# Designing a minibinder against a Leifsonia polyketide cyclase/dehydrase

The target is a polyketide cyclase/dehydrase from Leifsonia. Its site for the binder combines a largely hydrophobic helical surface, neighbouring strands and several loops, with arginines among the surrounding polar residues.

Target sequence: MATNETVLTIDIGASPERVFATLADLDGYPAWLPRTRTSAGGASSAKGTAYTDASLIGTAQGTVREYEPDRLLVFEQAAAPRRSGGSRLAITIRYELTPIDGGTRVVRRGAVSARGLIGIVRPLAAAAIASENRRTLRVLKEHLEQR

The starting binder, 68 residues long: DPDTEELVAEKMVQVRSEDELRAIARRVLKRMKPSLTDDQIEEIIDTLFSHPIAYQVMARMVRMDKAA

Co-folded model of the target and the binder:
Amino acid sequence: MATNETVLTIDIGASPERVFATLADLDGYPAWLPRTRTSAGGASSAKGTAYTDASLIGTAQGTVREYEPDRLLVFEQAAAPRRSGGSRLAITIRYELTPIDGGTRVVRRGAVSARGLIGIVRPLAAAAIASENRRTLRVLKEHLEQR
Amino acid sequence: DPDTEELVAEKMVQVRSEDELRAIARRVLKRMKPSLTDDQIEEIIDTLFSHPIAYQVMARMVRMDKAA
């Protein structure tokens, strides 16, 4: 219900096409973003594409919610329910790309959606997303600018 | 350095068993909201531990537990 959005903007010296292709390549994340386990099982990225995202502890089921080549990419992912119940935790990741002189302006918006008792961890989840915004954009920039 | 922060968070979680992490989460959640029942706390932990963000949330809870 209530959603906090954490936003970070960075300029990357790569074309919007290269930036978008990297972000949309769901099976490619482990090759450039350390400690990630995103997988679409070979499926092409498009609106509606399903994927999984895993870490040391948990696995989320995700869907590509918006897919506008070179401009907009939105992922939504949530844990598979362990129990039927009221608690639900989901994260939305939104990338907005704008061409600029010499590259691309990338805005990453991370949002936590929490229903039920899990809402108590929302501030901690928001802090984690803010940290992930910084890490992902920095590593993305380094990855694309070193090619 | 965000990559350093991620690595530190990973280490804080890696050196602890799941039982230890759950115990820390119980203490921190009870401190955050003392009116939570044991069943409610377990529901929160089960939901959290099913999501990949859990390791970064737990790294923060480890710090909160130590600060008490």
């Amino acid at each position: 219900m209530a959603t906090n959005e954490t936003v970070l903007t960075i300029d990357i010296g790569a074309s919007p096409e290269r930036v978008f292709a990297t972000l949309a390549d769901l099976d490619g994340y482990p090759a450039w973003l350390p400690r990630t386990r995103t997988s679409a099982g070979g499926a092409s990225s498009a609106k509606g594409t399903a994927y999984t995202d895993a870490s040391l502890i948990g696995t989320a089921q995700g869907t590509v919610r918006e897919y506008e080549p070179d401009r907009l990419l939105v992922f939504e992912q949530a844990a598979a329910p362990r129990r039927s119940g009221g608690s639900r935790l989901a994260i939305t990741i939104r990338y907005e790309l704008t061409p600029i002189d010499g590259g691309t302006r990338v805005v990453r918006r991370g949002a936590v959606s929490a229903r039920g008792l899990i809402g108590i961890v929302r501030p901690l989840a928001a802090a984690a997303i803010a940290s992930e915004n910084r890490r992902t954009l920095r590593v993305l920039k380094e990855h694309l600018e070193q090619r | 350095d965000p990559d350093t922060e991620e690595l530190v968070a990973e280490k804080m979680v890696q050196v602890r068993s799941e039982d230890e992490l759950r115990a820390i989460a119980r203490r921190v959640l009870k401190r955050m909201k003392p009116s939570l029942t044991d069943d409610q706390i377990e529901e929160i932990i089960d939901t959290l531990f099913s999501h990949p963000i859990a390791y970064q949330v737990m790294a923060r809870m480890v710090r909160m537990d130590k600060a008490a």

At the start, binder helix 4 lies against target I57, I91 and the helical stretch from L124 to I129. Helices 2 and 3 meet the target around I120, helix 3 also reaches the loop holding target S87, and helix 1 faces target R35, R134, R135 and R138.

All structures and binding changes here come from a computational model, and none is measured. Each design applies one or more swaps to the running best, initially the starting binder.

## The helix 3–4 junction and its flanks

The H51F variant shows essentially unchanged predicted binding. Binder H51, in the loop between helices 3 and 4, nestles among target A60, A78, A79, L89 and I91. Phenylalanine keeps most of these neighbours, trading A60 for Q77. Either flat ring seems able to fill the space, with no evident reward for the more hydrophobic one. H51 stays.

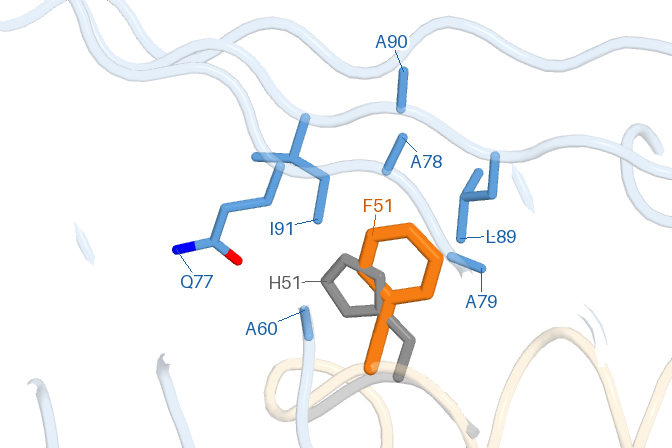
H51F beside target A60, Q77, A78, A79, L89 and I91, with the old side chain gray, the new one orange and target residues blue. Only one of the repeated predictions is pictured each time, with dashes for its possible hydrogen bonds; the text follows the consensus of the predictions, so the two can differ.

What F49Y does, basically, is reduce predicted binding. Binder F49 in helix 3 rests against target I57, and so does the tyrosine. The contacts do not explain the drop, although the added hydroxyl may be awkward in a nonpolar setting. F49 is retained.

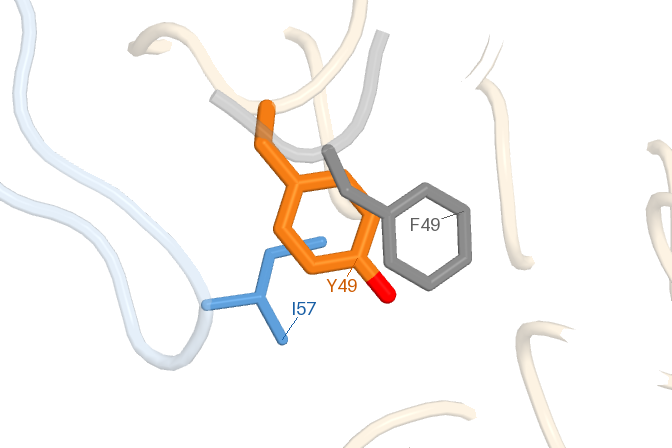
F49Y next to target I57.

Computed against the running best, E6D+I44Y is strongly negative for binding. In helix 1, binder E6 forms a salt bridge with target R35 and touches R135; the shorter aspartate instead pairs with R134 and hydrogen-bonds to S131. In helix 3, binder I44 fits against target L117, I118 and I120, whereas tyrosine exchanges I120 for V121 and bonds to the I118 backbone. The new hydrogen bonds may not repay the altered packing and charge pairing, but neither swap can be blamed alone. Both are dropped.

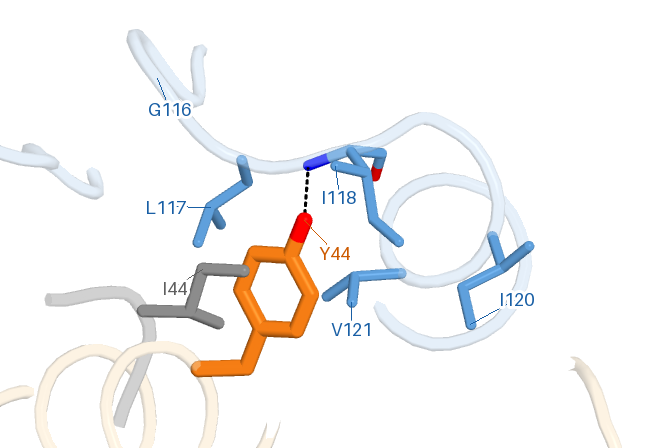
I44Y among target L117, I118, I120 and V121.

With I53T in place, the binder is predicted to underperform the running best. Binder I53, early in helix 4, reaches a hydrophobic patch made of target I91, A125, A128 and I129. The smaller, polar threonine only grazes L89, I91 and A125, and binder E43 loses its hydrogen bond to the target S87 backbone. The patch probably needs the nonpolar bulk of isoleucine, which stays.

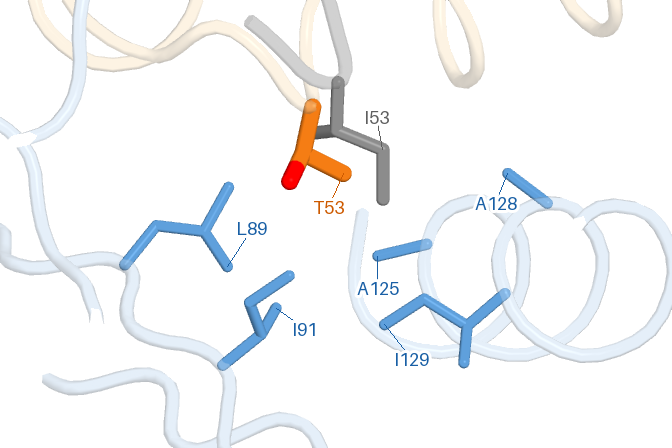
I53T with target L89, I91, A125, A128 and I129.

## The edges at helices 1 and 2

The D3Q variant shows about the same computed binding as the running best. Binder D3 in helix 1 lies against target R138, which glutamine hardly reaches. Nearby, binder E6 gains a salt bridge with target R134 as binder P2 loses touch with that arginine. These small shifts may cancel out, and the swap is not kept.

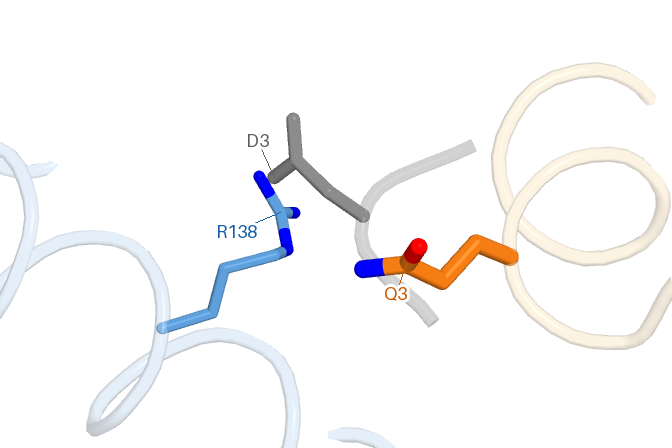
D3Q near target R138, with the old binder laid onto the new pose.

What L29A does in the model is leave binding much as it was. Binder L29 in helix 2 leans on target I120. Alanine all but gives up that contact, and binder M32 also parts from I120, while binder T47 picks up target R88. The leucine's contact therefore appears to contribute little. Without a gain, L29 remains.

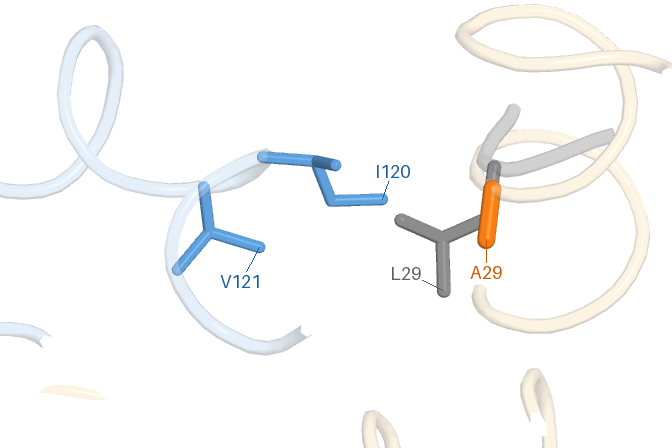
L29A opposite target I120 and V121.

## Helices 3 and 4 across the site

Computed against the running best, F49M+I53L comes out negative for binding. Methionine at binder position 49 still meets target I57. Leucine at position 53 holds target I91 and I129 but lets go of A125 and A128, and binder H51 loses target A60. Leucine matches isoleucine in size but branches differently, so shape may matter here, though this design cannot separate the two swaps. Neither is carried forward.

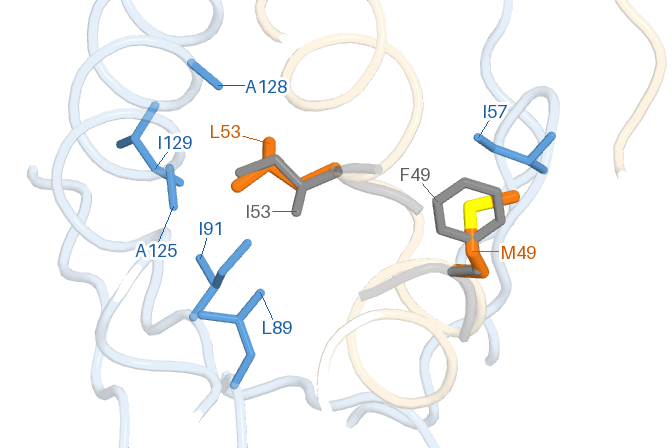
F49M+I53L with target I57, L89, I91, A125, A128 and I129.

With T47S in place, the binder roughly matches the running best in predicted binding. Binder T47 in helix 3 touches target S87 and I118. Serine, lacking the methyl group, loses I118 but hydrogen-bonds to the S87 backbone, and binder D46 gains a hydrogen bond with target R82. Polar contacts plausibly make up for the lost packing. T47 stays.

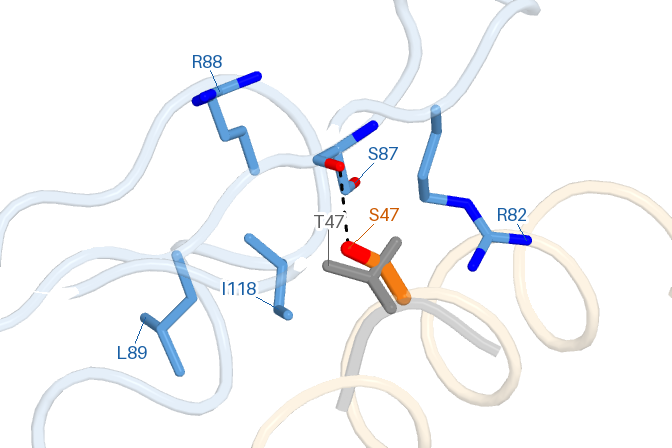
T47S amid target R82, S87, R88, L89 and I118.

The Q56V variant shows poorer predicted binding. Binder Q56 in helix 4 sits against target A128, and valine touches both A128 and E132. Elsewhere, binder E10 gains a salt bridge with target R135 but approaches the like-charged E132, and binder M32 leaves target I120. A flexible polar side chain may suit the neighbourhood of E132 better than valine, which also tends to be less comfortable in a helix. Q56 is kept.

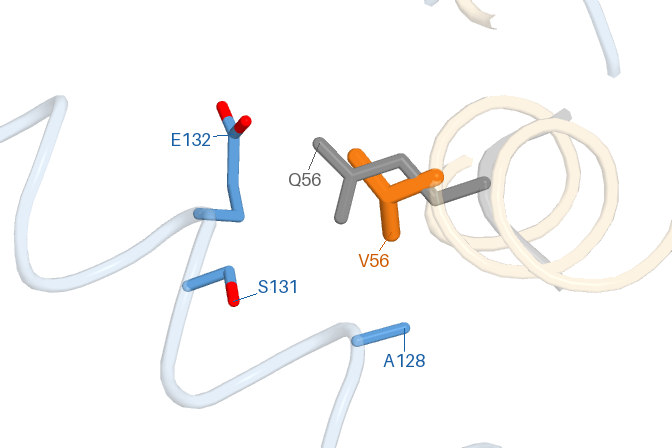
Q56V facing target A128, S131 and E132.

What P52Y does, basically, is leave predicted binding where it was. Binder P52 opens helix 4, contacting target A54, S55, G58, T59 and A60, with a backbone hydrogen bond to S55. Tyrosine replaces all this with a contact to target D53, while binder L21 and M58 settle against target I57. Packing gained there may offset the local loss. The running best keeps P52.

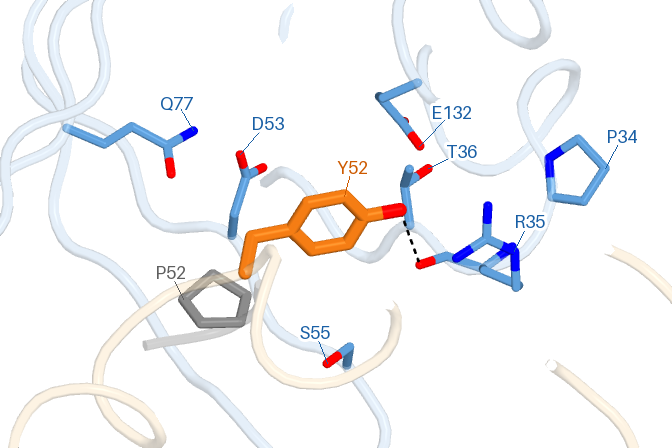
P52Y with target R35, D53, S55, Q77 and E132.

## The arginine rim and the target's I57 loop

Computed against the running best, D3E is positive for binding. Binder D3 rests on target R138, whereas the longer glutamate only brushes it. The new contacts arise in helix 3, where binder E43 meets target G85 and hydrogen-bonds to the G86 backbone. Since the similarly sized, neutral glutamine brings no gain, charge and reach together may matter near the target's arginines, but the local contacts do not explain the result. D3E joins the running best.

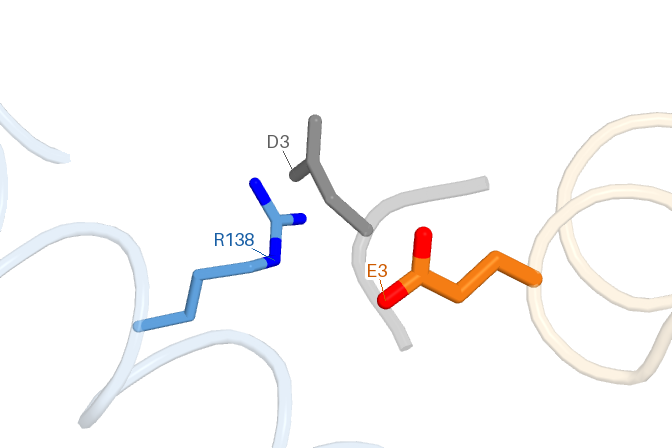
D3E near target R138, with the old binder superimposed on the new pose.

With L21F+R60A in place, the binder is predicted to underperform the running best by a wide margin. Binder L21 in helix 2 lightly touches target I57, and phenylalanine makes no lasting contact. Binder R60 in helix 4 lies along target L124 and A127 and hydrogen-bonds to S131 and the A127 backbone, despite the like charge of target R134 nearby. Alanine keeps only L124, and binder E43 also loses target G85 and G86. Removing the arginine's bonds is a plausible cause, but L21F may share the responsibility. Both swaps are discarded.

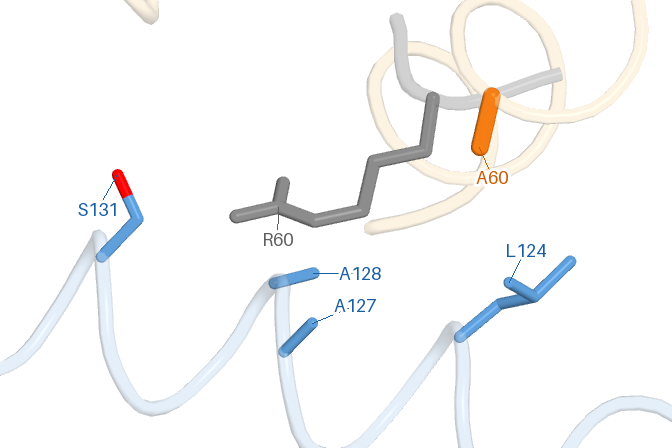
R60A alongside target L124, A127, A128 and S131.

The D1S+Y55F variant shows better predicted binding. Binder position 1 has no persistent target contact as either aspartate or serine. In helix 4, binder Y55 touches just target L56 in the running best, while phenylalanine spreads across R35, L56 and I57. Shedding the hydroxyl may let the ring sit more snugly on the nonpolar side chains, although D1S could contribute indirectly and neither swap is tested alone. Both are carried forward with D3E.

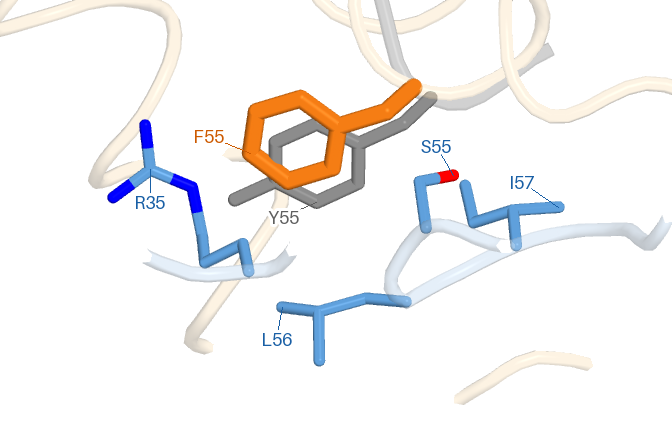
Y55F beside target R35, S55, L56 and I57.

What F49M does on its own is reduce modelled binding. Methionine preserves the contact with target I57, but binder L21 loses I57 and binder E43 loses target G85 and G86. A new backbone hydrogen bond between binder S50 and target T59 apparently does not compensate. Together with F49Y, this suggests that the position prefers a side chain that is both aromatic and fully nonpolar. F49 stays.

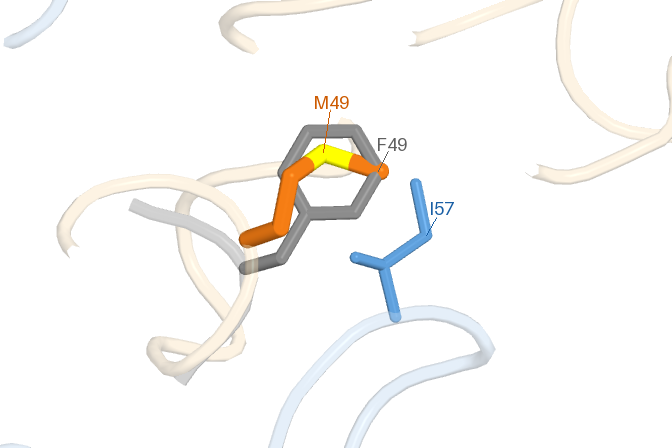
F49M next to target I57.

Computed against the running best, M58L is sharply negative for binding. Binder M58 in helix 4 presses on target I57, which leucine scarcely reaches. The unbranched, flexible methionine may fit where a branched side chain cannot. The shifts elsewhere are the same as with F49M, so they do not account for the larger drop. M58 is retained.

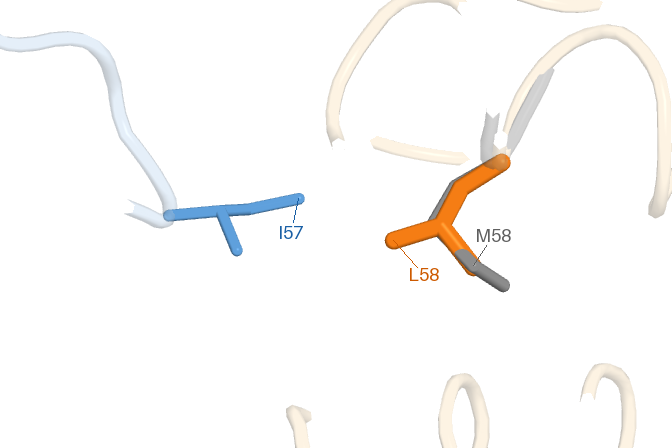
M58L next to target I57.

With E10R in place, the binder is expected to underperform the running best. Binder E10 in helix 1 forms a salt bridge with target R35, and arginine puts a positive charge beside it instead. Binder Q56 also loses contact with target E132. Turning attraction into repulsion is the likely cause, and the swap is not kept.

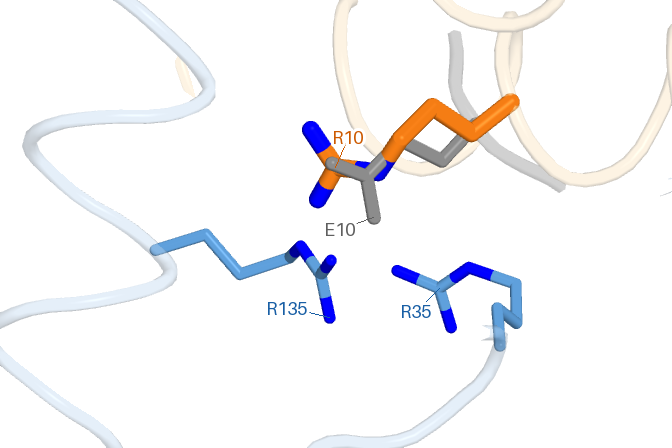
E10R with target R35 and R135.

## The whole interface

The best design overall is D1S+D3E+Y55F. Its predicted binding is far better than that of the starting binder, and its interface is modelled with confidence.

Final sequence: SPETEELVAEKMVQVRSEDELRAIARRVLKRMKPSLTDDQIEEIIDTLFSHPIAFQVMARMVRMDKAA

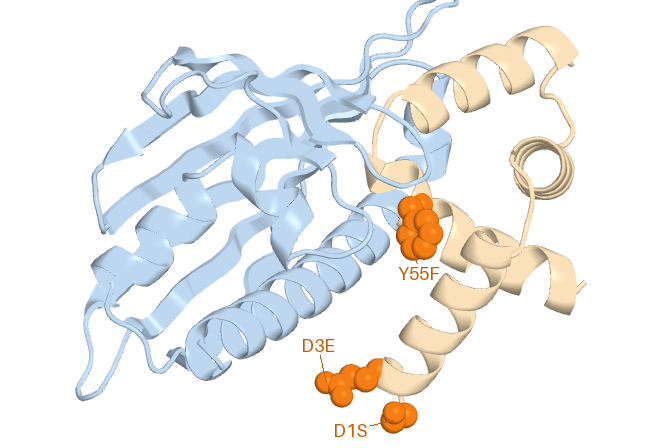
The final complex, with the target pale blue, the binder pale orange and the side chains of D1S+D3E+Y55F as orange spheres.

## What this target wants from a binder

The predictions favor a closely fitted nonpolar core. Binder position 53 does best with isoleucine against target I91, A128 and I129. Around target I57, they favor binder F49 and M58, along with F55, whose gain is seen only together with D1S. Even modest swaps in this core are best avoided: I53T, F49Y, F49M and especially M58L all weaken predicted binding.

Around the core, the predictions favor polar and charged side chains. Binder E10 pairs with target R35, and reversing its charge is disfavored. Glutamate is preferred at binder position 3 despite little direct contact, and glutamine over valine at position 56, near target E132. Binder E6, L21, I44 and R60 are sensible to keep, though the evidence comes only from paired swaps. Binder E43, never swapped, supplies hydrogen bonds to the target's G86–S87 loop.

There is more freedom at binder positions 29, 47, 51 and 52, where the swaps tried leave predicted binding about level. Overall, the predictions favor keeping the hydrophobic shapes around target I57 and I91 intact while presenting acidic side chains from helix 1 to the target's arginines.